# Side-chain swaps in a minibinder against the protease Prp

The starting design is a helical minibinder of 67 residues, modelled lying against the ribosomal processing cysteine protease Prp from a Clostridiales bacterium.

Target: MTKIKIFKNCDNIVGVECSGHTGYSNLGNDILCASLSSIVQACYLGLTRVLNIDAKLKRLDDDGYIKFELPKNIDETKLNQSQILFETLVESIKDLCKGYSKYISMEVIE

Starting design: SSLYDRLSEAFDKNLPEDLDDDEEAYEKALELVDELAPDFPDKVKRALAFIFGHVFYARYLLDKEAQ

Predicted starting complex, target first:
């Protein structure tokens, strides 16, 4: 099972952590796991490469672990833009969970 | 309906039978984002298209596997 944690502060999403493998199929052929990883990484790249937000990344490939967080001193315009990306990520994961709930769980951490 | 729901529906109606890669899905996603959220700043639309391109490609691959 992949576990996704959405970190919130004062009603804003400030970080995402994704850990573990879905167990949907064999490693290397698990398109659900690969797809989820791709979507999560696309959010990080949208923040850093497109919106120019200096999000902090932690990655442990052996464990299927990725975490990224917004910088503490983010300005309000970039914070608001990041919420559009984070909310899109959350909705897409919810949609995937409807068909694959045995393999993906998501919780909000305040 | 939410922007996600509108984009998802529009993508389903316009999905080519075959997608070669996630870059093709991104280009389609950008067209739809520009149509459905024209008032967003260009950077925000590109960032959304980046995410939606990966979402659409993932859905396409999962649908092909499920057949």
């Amino acid at each position: 099972m992949t576990k996704i944690k959405i970190f919130k502060n004062c009603d804003n999403i400030v970080g995402v952590e994704c850990s573990g493998h879905t167990g949907y199929s064999n490693l290397g052929n698990d398109i659900l796991c690969a797809s989820l990883s791709s979507i999560v990484q696309a959010c990080y790249l949208g923040l850093t490469r497109v919106l120019n937000i200096d999000a902090k990344l932690k990655r442990l490939d052996d464990d299927g672990y990725i975490k990224f967080e917004l910088p503490k001193n983010i300005d309000e315009t970039k914070l608001n833009q990041s919420q559009i990306l984070f909310e899109t990520l959350v909705e897409s994961i919810k949609d995937l969970c409807k068909g694959y709930s045995k393999y993906i769980s998501m919780e909000v951490i305040e | 309906s939410s922007l996600y729901d509108r984009l998802s529906e529009a993508f389903d109606k316009n999905l080519p039978e075959d997608l070669d890669d996630d870059e093709e899905a991104y280009e389609k996603a950008l067209e739809l984002v520009d149509e459905l959220a024209p008032d967003f700043p260009d950077k925000v639309k590109r960032a959304l298209a980046f995410i939606f391109g990966h979402v659409f490609y993932a859905r396409y691959l999962l649908d092909k596997e499920a057949q």

The binder's third helix supplies most of the interface. Its Val44, Ala47, Leu48 and Ile51 cover a largely nonpolar target surface that includes Leu51, Ile84, Leu85 and Thr88. Further along, binder His54 hydrogen-bonds to target Ser38, and binder Leu61, Leu62 and Glu65 gather around target Ile31. From the first helix, Tyr4 hydrogen-bonds to target Asp95.

All structures and outcomes here are computed, and none was measured in a laboratory. Each trial applies swaps to the template, the best design so far, and is compared with it.

## 1. Ala58Leu/Glu65Ile

Ala58Leu/Glu65Ile is expected to reduce affinity. In the template, Ala58 rests on target Ser35 and Glu65 on target Ile31, but the variant cannot be placed reliably. Leucine may crowd the space that alanine occupies, although either swap could be responsible.

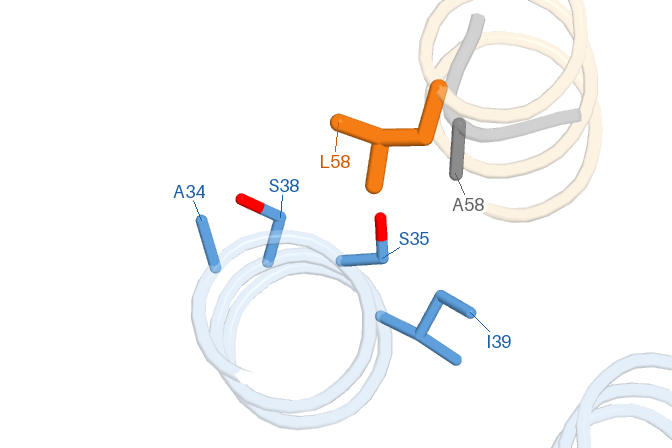
Ala58Leu near target Ala34, Ser35, Ser38 and Ile39, with the old side chain gray, the new one orange and target residues blue. Only one of the repeated predictions is pictured each time, with dashes for its possible hydrogen bonds; the description keeps to bonds found in a majority of the models.

## 2. Ile51Ala

Ile51Ala is a predicted loss. The binder's isoleucine lies against target Cys43, Leu85 and Thr88, and with alanine the binding arrangement becomes uncertain. A methyl group probably leaves too much of this nonpolar site unfilled.

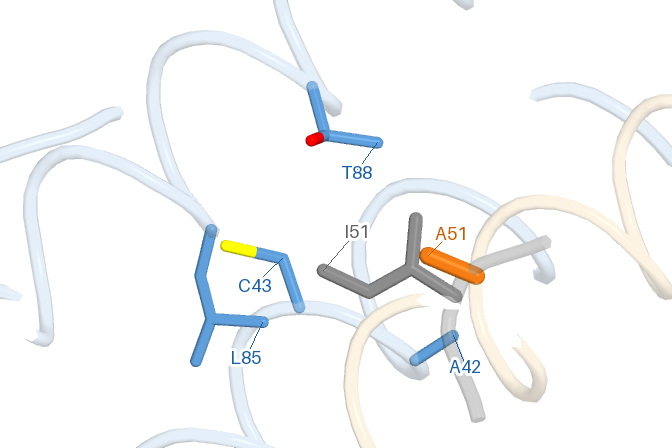
Ile51Ala beside target Ala42, Cys43, Leu85 and Thr88.

## 3. Leu48Ile

Leu48Ile ranks lower. Leucine contacts target Ile84 and Thr88, whereas the variant yields no dependable complex. These side chains are equal in size, so shape is the likely cause: isoleucine branches next to the backbone and suits a helix less well.

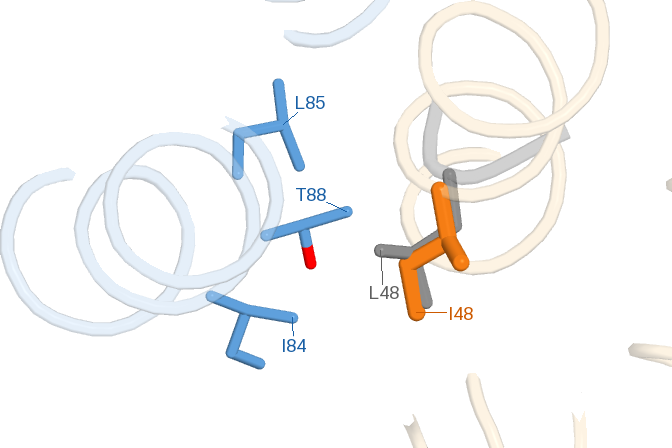
Leu48Ile, overlaid on the earlier design's pose, with target Ile84, Leu85 and Thr88.

## 4. Arg46Met/His54Phe/Glu65Phe

The predicted effect of Arg46Met/His54Phe/Glu65Phe is negative. Arg46 only grazes target Val50 and Glu65 leans on target Ile31, while His54 both hydrogen-bonds to target Ser38 and contacts Ile39 and Ala42. Phenylalanine cannot make that bond, which may matter, but the variant's position is unresolved and no swap is isolated.

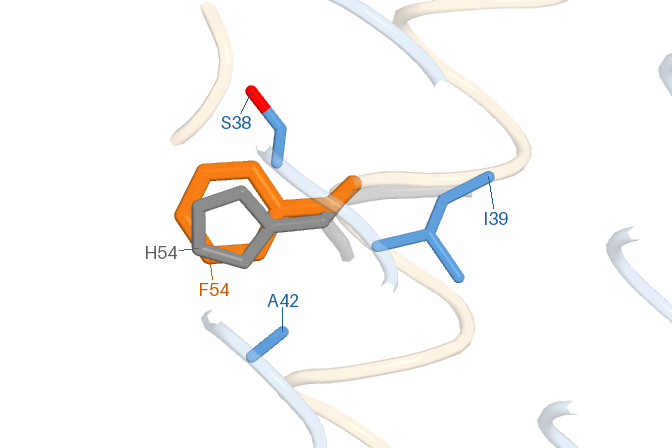
His54Phe with target Ser38, Ile39 and Ala42.

## 5. Val44Leu

Val44Leu is expected to enhance affinity. Both side chains lie against target Gln81 at the start of the binder's third helix, so the contacts do not explain the gain. Leucine's longer reach and stronger preference for helices are possible reasons. This variant becomes the template.

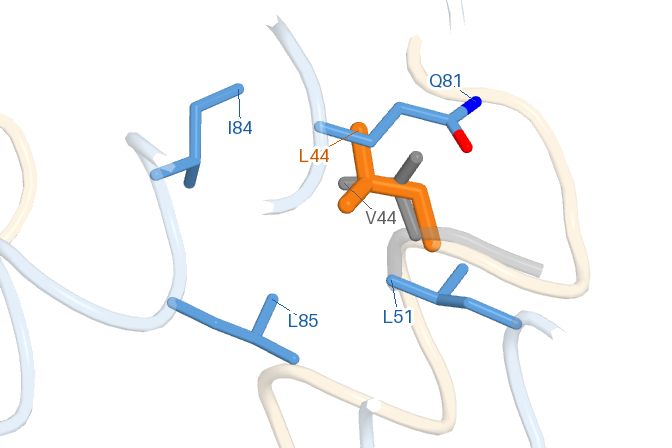
Val44Leu among target Leu51, Gln81, Ile84 and Leu85.

## 6. Lys43Ile

Lys43Ile is predicted to be harmful. Lysine skims target Val50, Leu51 and Asn52, and isoleucine settles more firmly on the first two. Binder Leu44 also reaches target Ile84, but binder Ala47 loses target Gly46. Added nonpolar contact at the rim may therefore come at the cost of the helix's fit nearby.

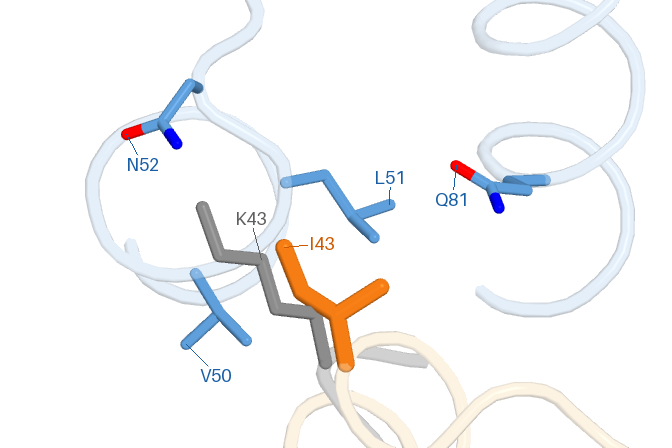
Lys43Ile near target Val50, Leu51, Asn52 and Gln81.

## 7. Ala47Ile/Leu61Arg/Leu62Val

Ala47Ile/Leu61Arg/Leu62Val ranks far lower, with no credible placement on the target. Ala47 nestles among target Gly46, Val50, Leu51 and Leu85, where isoleucine may not fit. Arginine introduces charge where Leu61 meets target Ile31, and valine shortens the side chain that reaches target Leu32 and Tyr100. Any of these could contribute.

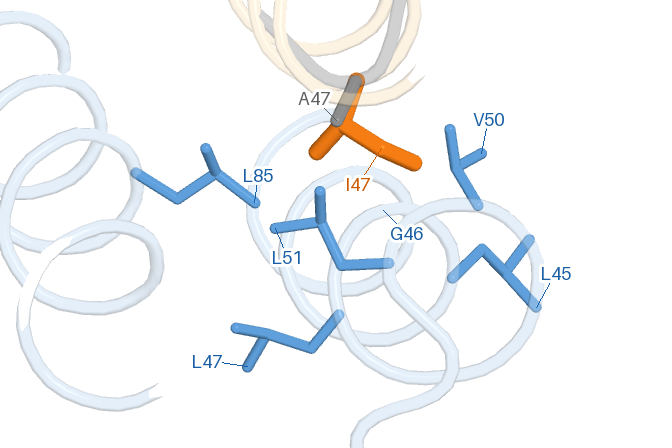
Ala47Ile, overlaid on the earlier design's pose, with target Leu45, Gly46, Leu47, Val50, Leu51 and Leu85.

## 8. Leu48Ile

Leu48Ile, now in the template carrying Leu44, is again a predicted loss. Isoleucine keeps leucine's contact with target Ile84, but the hydrogen bond from binder His54 to target Ser38 disappears. The altered branching may shift the helix enough to disturb a bond nearly two turns away.

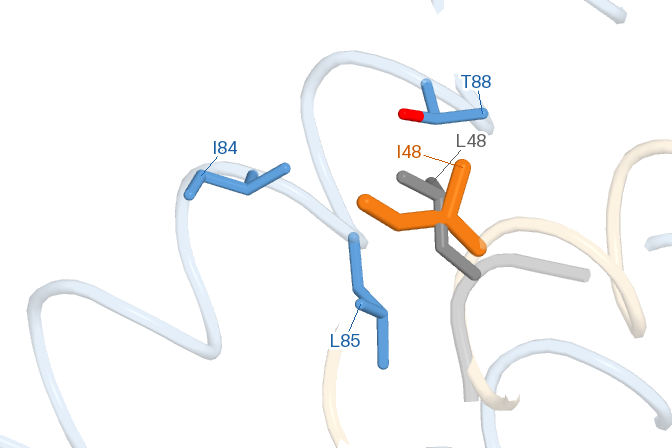
Leu48Ile beside target Ile84, Leu85 and Thr88.

## 9. Leu44Asn/Leu48Thr

Leu44Asn/Leu48Thr is expected to reduce affinity sharply. The two leucines, one turn apart, cover target Gln81 and Ile84, and without them the complex is poorly defined. Smaller polar side chains probably bury this surface less well and support the helix less, though their separate effects are unknown.

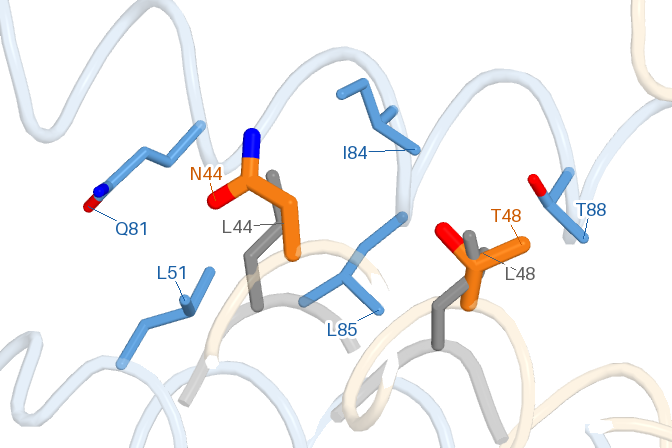
Leu44Asn/Leu48Thr with target Leu51, Gln81, Ile84, Leu85 and Thr88.

## 10. Leu44Gly/Leu62Phe

Leu44Gly/Leu62Phe brings a large predicted loss. Glycine removes the side chain resting on target Gln81 and may loosen the helix. Phenylalanine puts a rigid ring where leucine meets target Leu32 and Tyr100. The variant has no reliable binding geometry, and the loss cannot be assigned to one end of the helix.

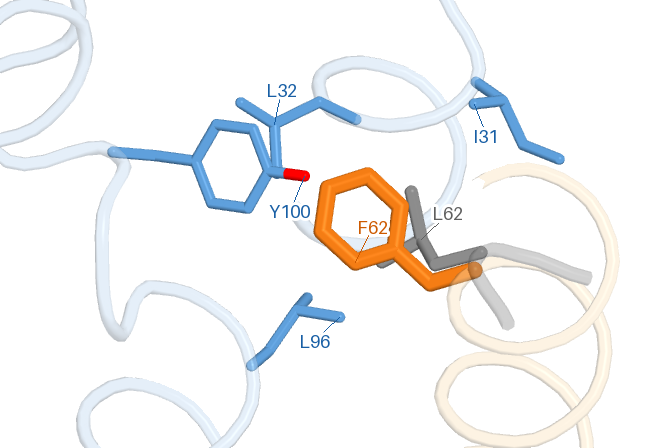
Leu62Phe near target Ile31, Leu32, Leu96 and Tyr100.

## 11. Pro41Ser/Ile51Leu

Pro41Ser/Ile51Leu ranks far higher. In the binder's loop, serine only brushes target Gln81, as proline does. Binder Leu51 retains isoleucine's contacts with target Cys43, Leu85 and Thr88 and adds Ile39 and Ala42. Binder Leu44 also gains target Ile84, and binder Ala58 gains target Ile39.

Leucine, branching further from the backbone, seems to fill the central site better and seat the helix more closely. A contribution from the more flexible serine cannot be excluded, and both swaps enter the template.

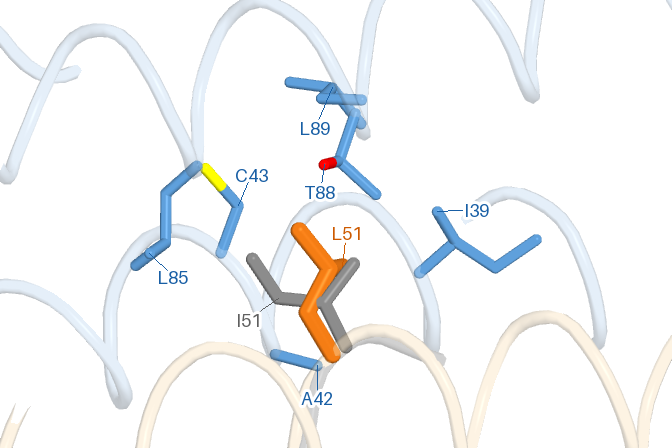
Ile51Leu among target Ile39, Ala42, Cys43, Leu85, Thr88 and Leu89.

## 12. Lys43Leu/Leu51Ile

The predicted effect of Lys43Leu/Leu51Ile is strongly negative, and the binder's placement becomes doubtful. The swaps replace the rim lysine near target Val50 and the central leucine spanning target Ile39 to Thr88. The result agrees with a preference for leucine at binder position 51, but a nonpolar residue at 43 also ranks lower in trial 6.

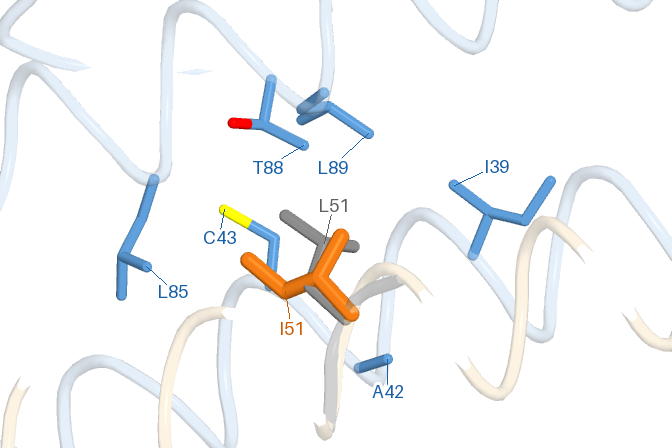
Leu51Ile with target Ile39, Ala42, Cys43, Leu85, Thr88 and Leu89.

## 13. Phe50Asn/Ala58Asp/Glu65Thr

Phe50Asn/Ala58Asp/Glu65Thr is predicted to be harmful. Phe50 covers target Ala42 and Leu45, whereas asparagine scarcely reaches Ala42. Asp58 keeps target Ser35 and hydrogen-bonds to Ser38, but gives up alanine's contact with Ile39. Thr65, like glutamate, stays peripheral.

Binder Leu44 and Leu48 pick up target Leu51 and Leu85, respectively. These additions and the new bond apparently do not repay the lost nonpolar cover or the cost of partly burying a charge.

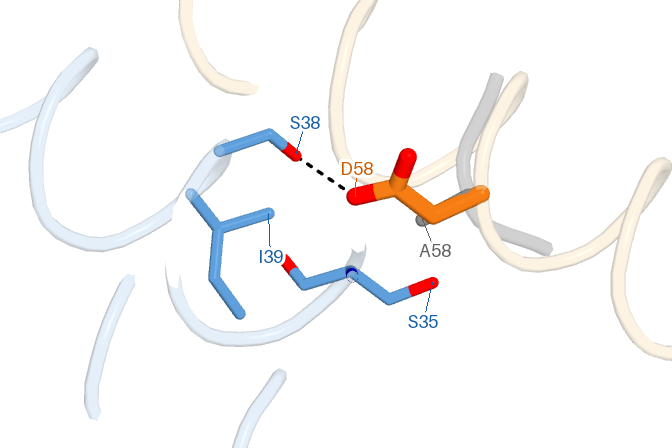
Ala58Asp beside target Ser35, Ser38 and Ile39.

## 14. Leu51Phe/Leu62Ala

Leu51Phe/Leu62Ala ranks much lower and gives no trustworthy complex. Phenylalanine may be too bulky for the space between target Ile39, Cys43 and Leu85, while alanine is probably too short to replace Leu62 against target Ile31, Leu32 and Tyr100. The two effects cannot be separated.

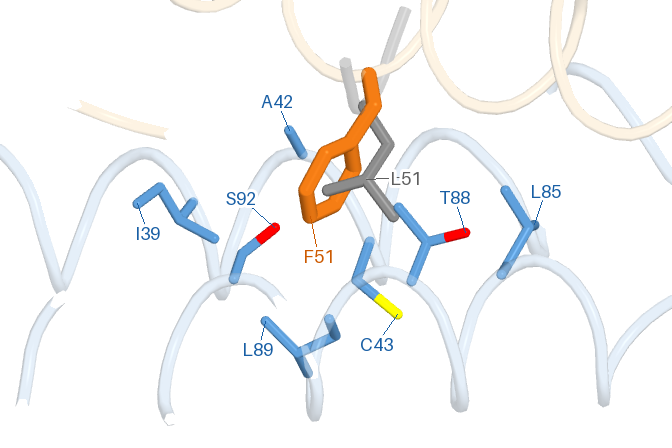
Leu51Phe among target Ile39, Ala42, Cys43, Leu85, Thr88, Leu89 and Ser92.

## 15. Phe50Leu/Leu62Ala/Glu65Leu

For Phe50Leu/Leu62Ala/Glu65Leu, the predicted loss is large. Ala62 keeps none of leucine's contacts with target Ile31, Leu32 and Tyr100, and Leu50 retains target Leu45 but loses Ala42. Leu65 lies more firmly on target Ile31 than glutamate does.

Elsewhere, binder Leu48 gains target Leu85 and binder Leu51 trades target Ala42 for Leu89, while binder Tyr4 and Ala58 lose target Thr88 and Ile39, respectively. Leu62Ala is shared with trial 14, making it a likely, though unisolated, cause.

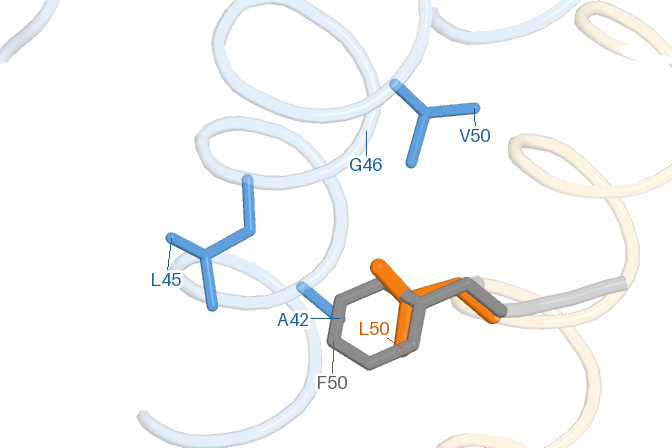
Phe50Leu near target Ala42, Leu45, Gly46 and Val50.

## 16. Leu7Val/Phe11Ala/Val55Ile

Leu7Val/Phe11Ala/Val55Ile is predicted to be helpful. Positions 7 and 11, in the first helix, make no consistent target contact before or after. Ile55 meets target Ile39 and Ser92, as valine does, and binder Leu44 gains target Leu51. Isoleucine may fill its site more completely, or the smaller residues may adjust the binder's own packing, but the contacts do not decide between these. All three swaps pass into the template.

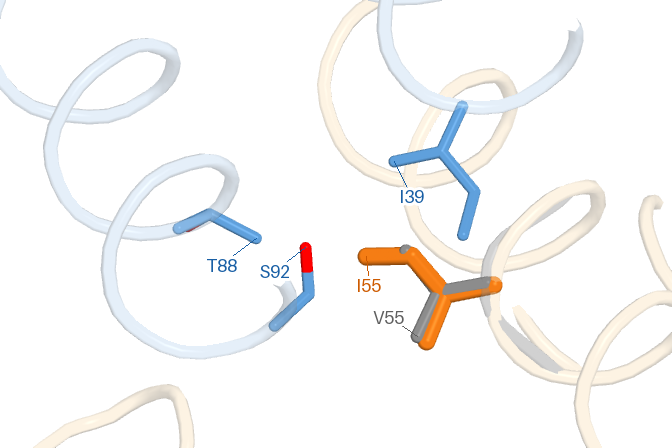
Val55Ile with target Ile39, Thr88 and Ser92.

## 17. Asp5Glu/Asp42Pro/Tyr57Phe

Asp5Glu/Asp42Pro/Tyr57Phe is predicted to be harmless, ranking about level with the template. Glu5, like aspartate, leaves a negative charge near target Glu91, so any repulsion presumably persists. Positions 42 and 57 stay clear of the interface with either side chain. The template is unchanged.

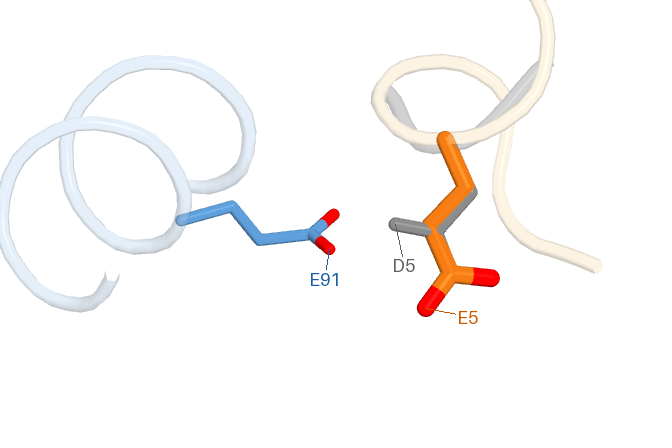
Asp5Glu beside target Glu91.

## The final design and what Prp favors

The best design is that of trial 16, carrying Leu7Val/Phe11Ala/Pro41Ser/Val44Leu/Ile51Leu/Val55Ile. It ranks far higher than the start, and its interface is predicted with confidence.

Final design: SSLYDRVSEAADKNLPEDLDDDEEAYEKALELVDELAPDFSDKLKRALAFLFGHIFYARYLLDKEAQ

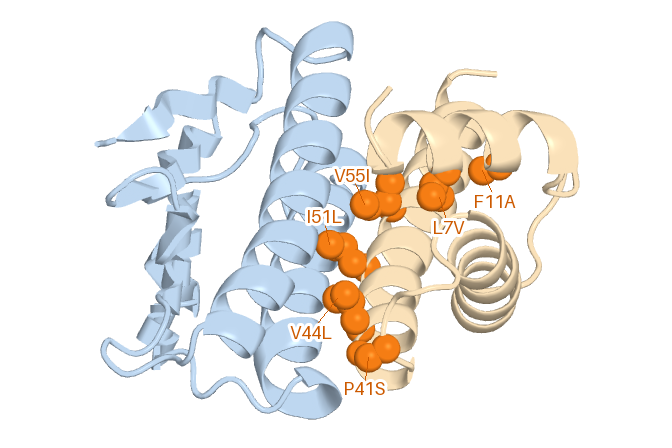
The whole final complex, with the target pale blue, the binder pale orange and side chains that differ from the start as orange spheres.

The predictions favor a helix whose nonpolar side chains closely match the target's contours. Leucine is favored at binder position 51, among target Ile39, Ala42, Cys43, Leu85 and Thr88, and at 44 and 48, over target Gln81, Ile84 and Thr88. The support is most direct at 44 and 48, where single swaps favor leucine over valine and isoleucine, respectively.

On evidence from combined swaps, the binder does best with Leu62 against target Ile31, Leu32 and Tyr100, Phe50 over target Ala42 and Leu45, Ile55 beside target Ile39, and small alanines at 47 and 58. The final model also retains hydrogen bonds from binder His54 to target Ser38 and from binder Tyr4 to target Asp95, although neither is tested alone.

The predictions argue against shrinking the nonpolar anchors or making them polar, adding bulk where the helix lies close to the target, and replacing the rim residue Lys43 with a hydrophobic one.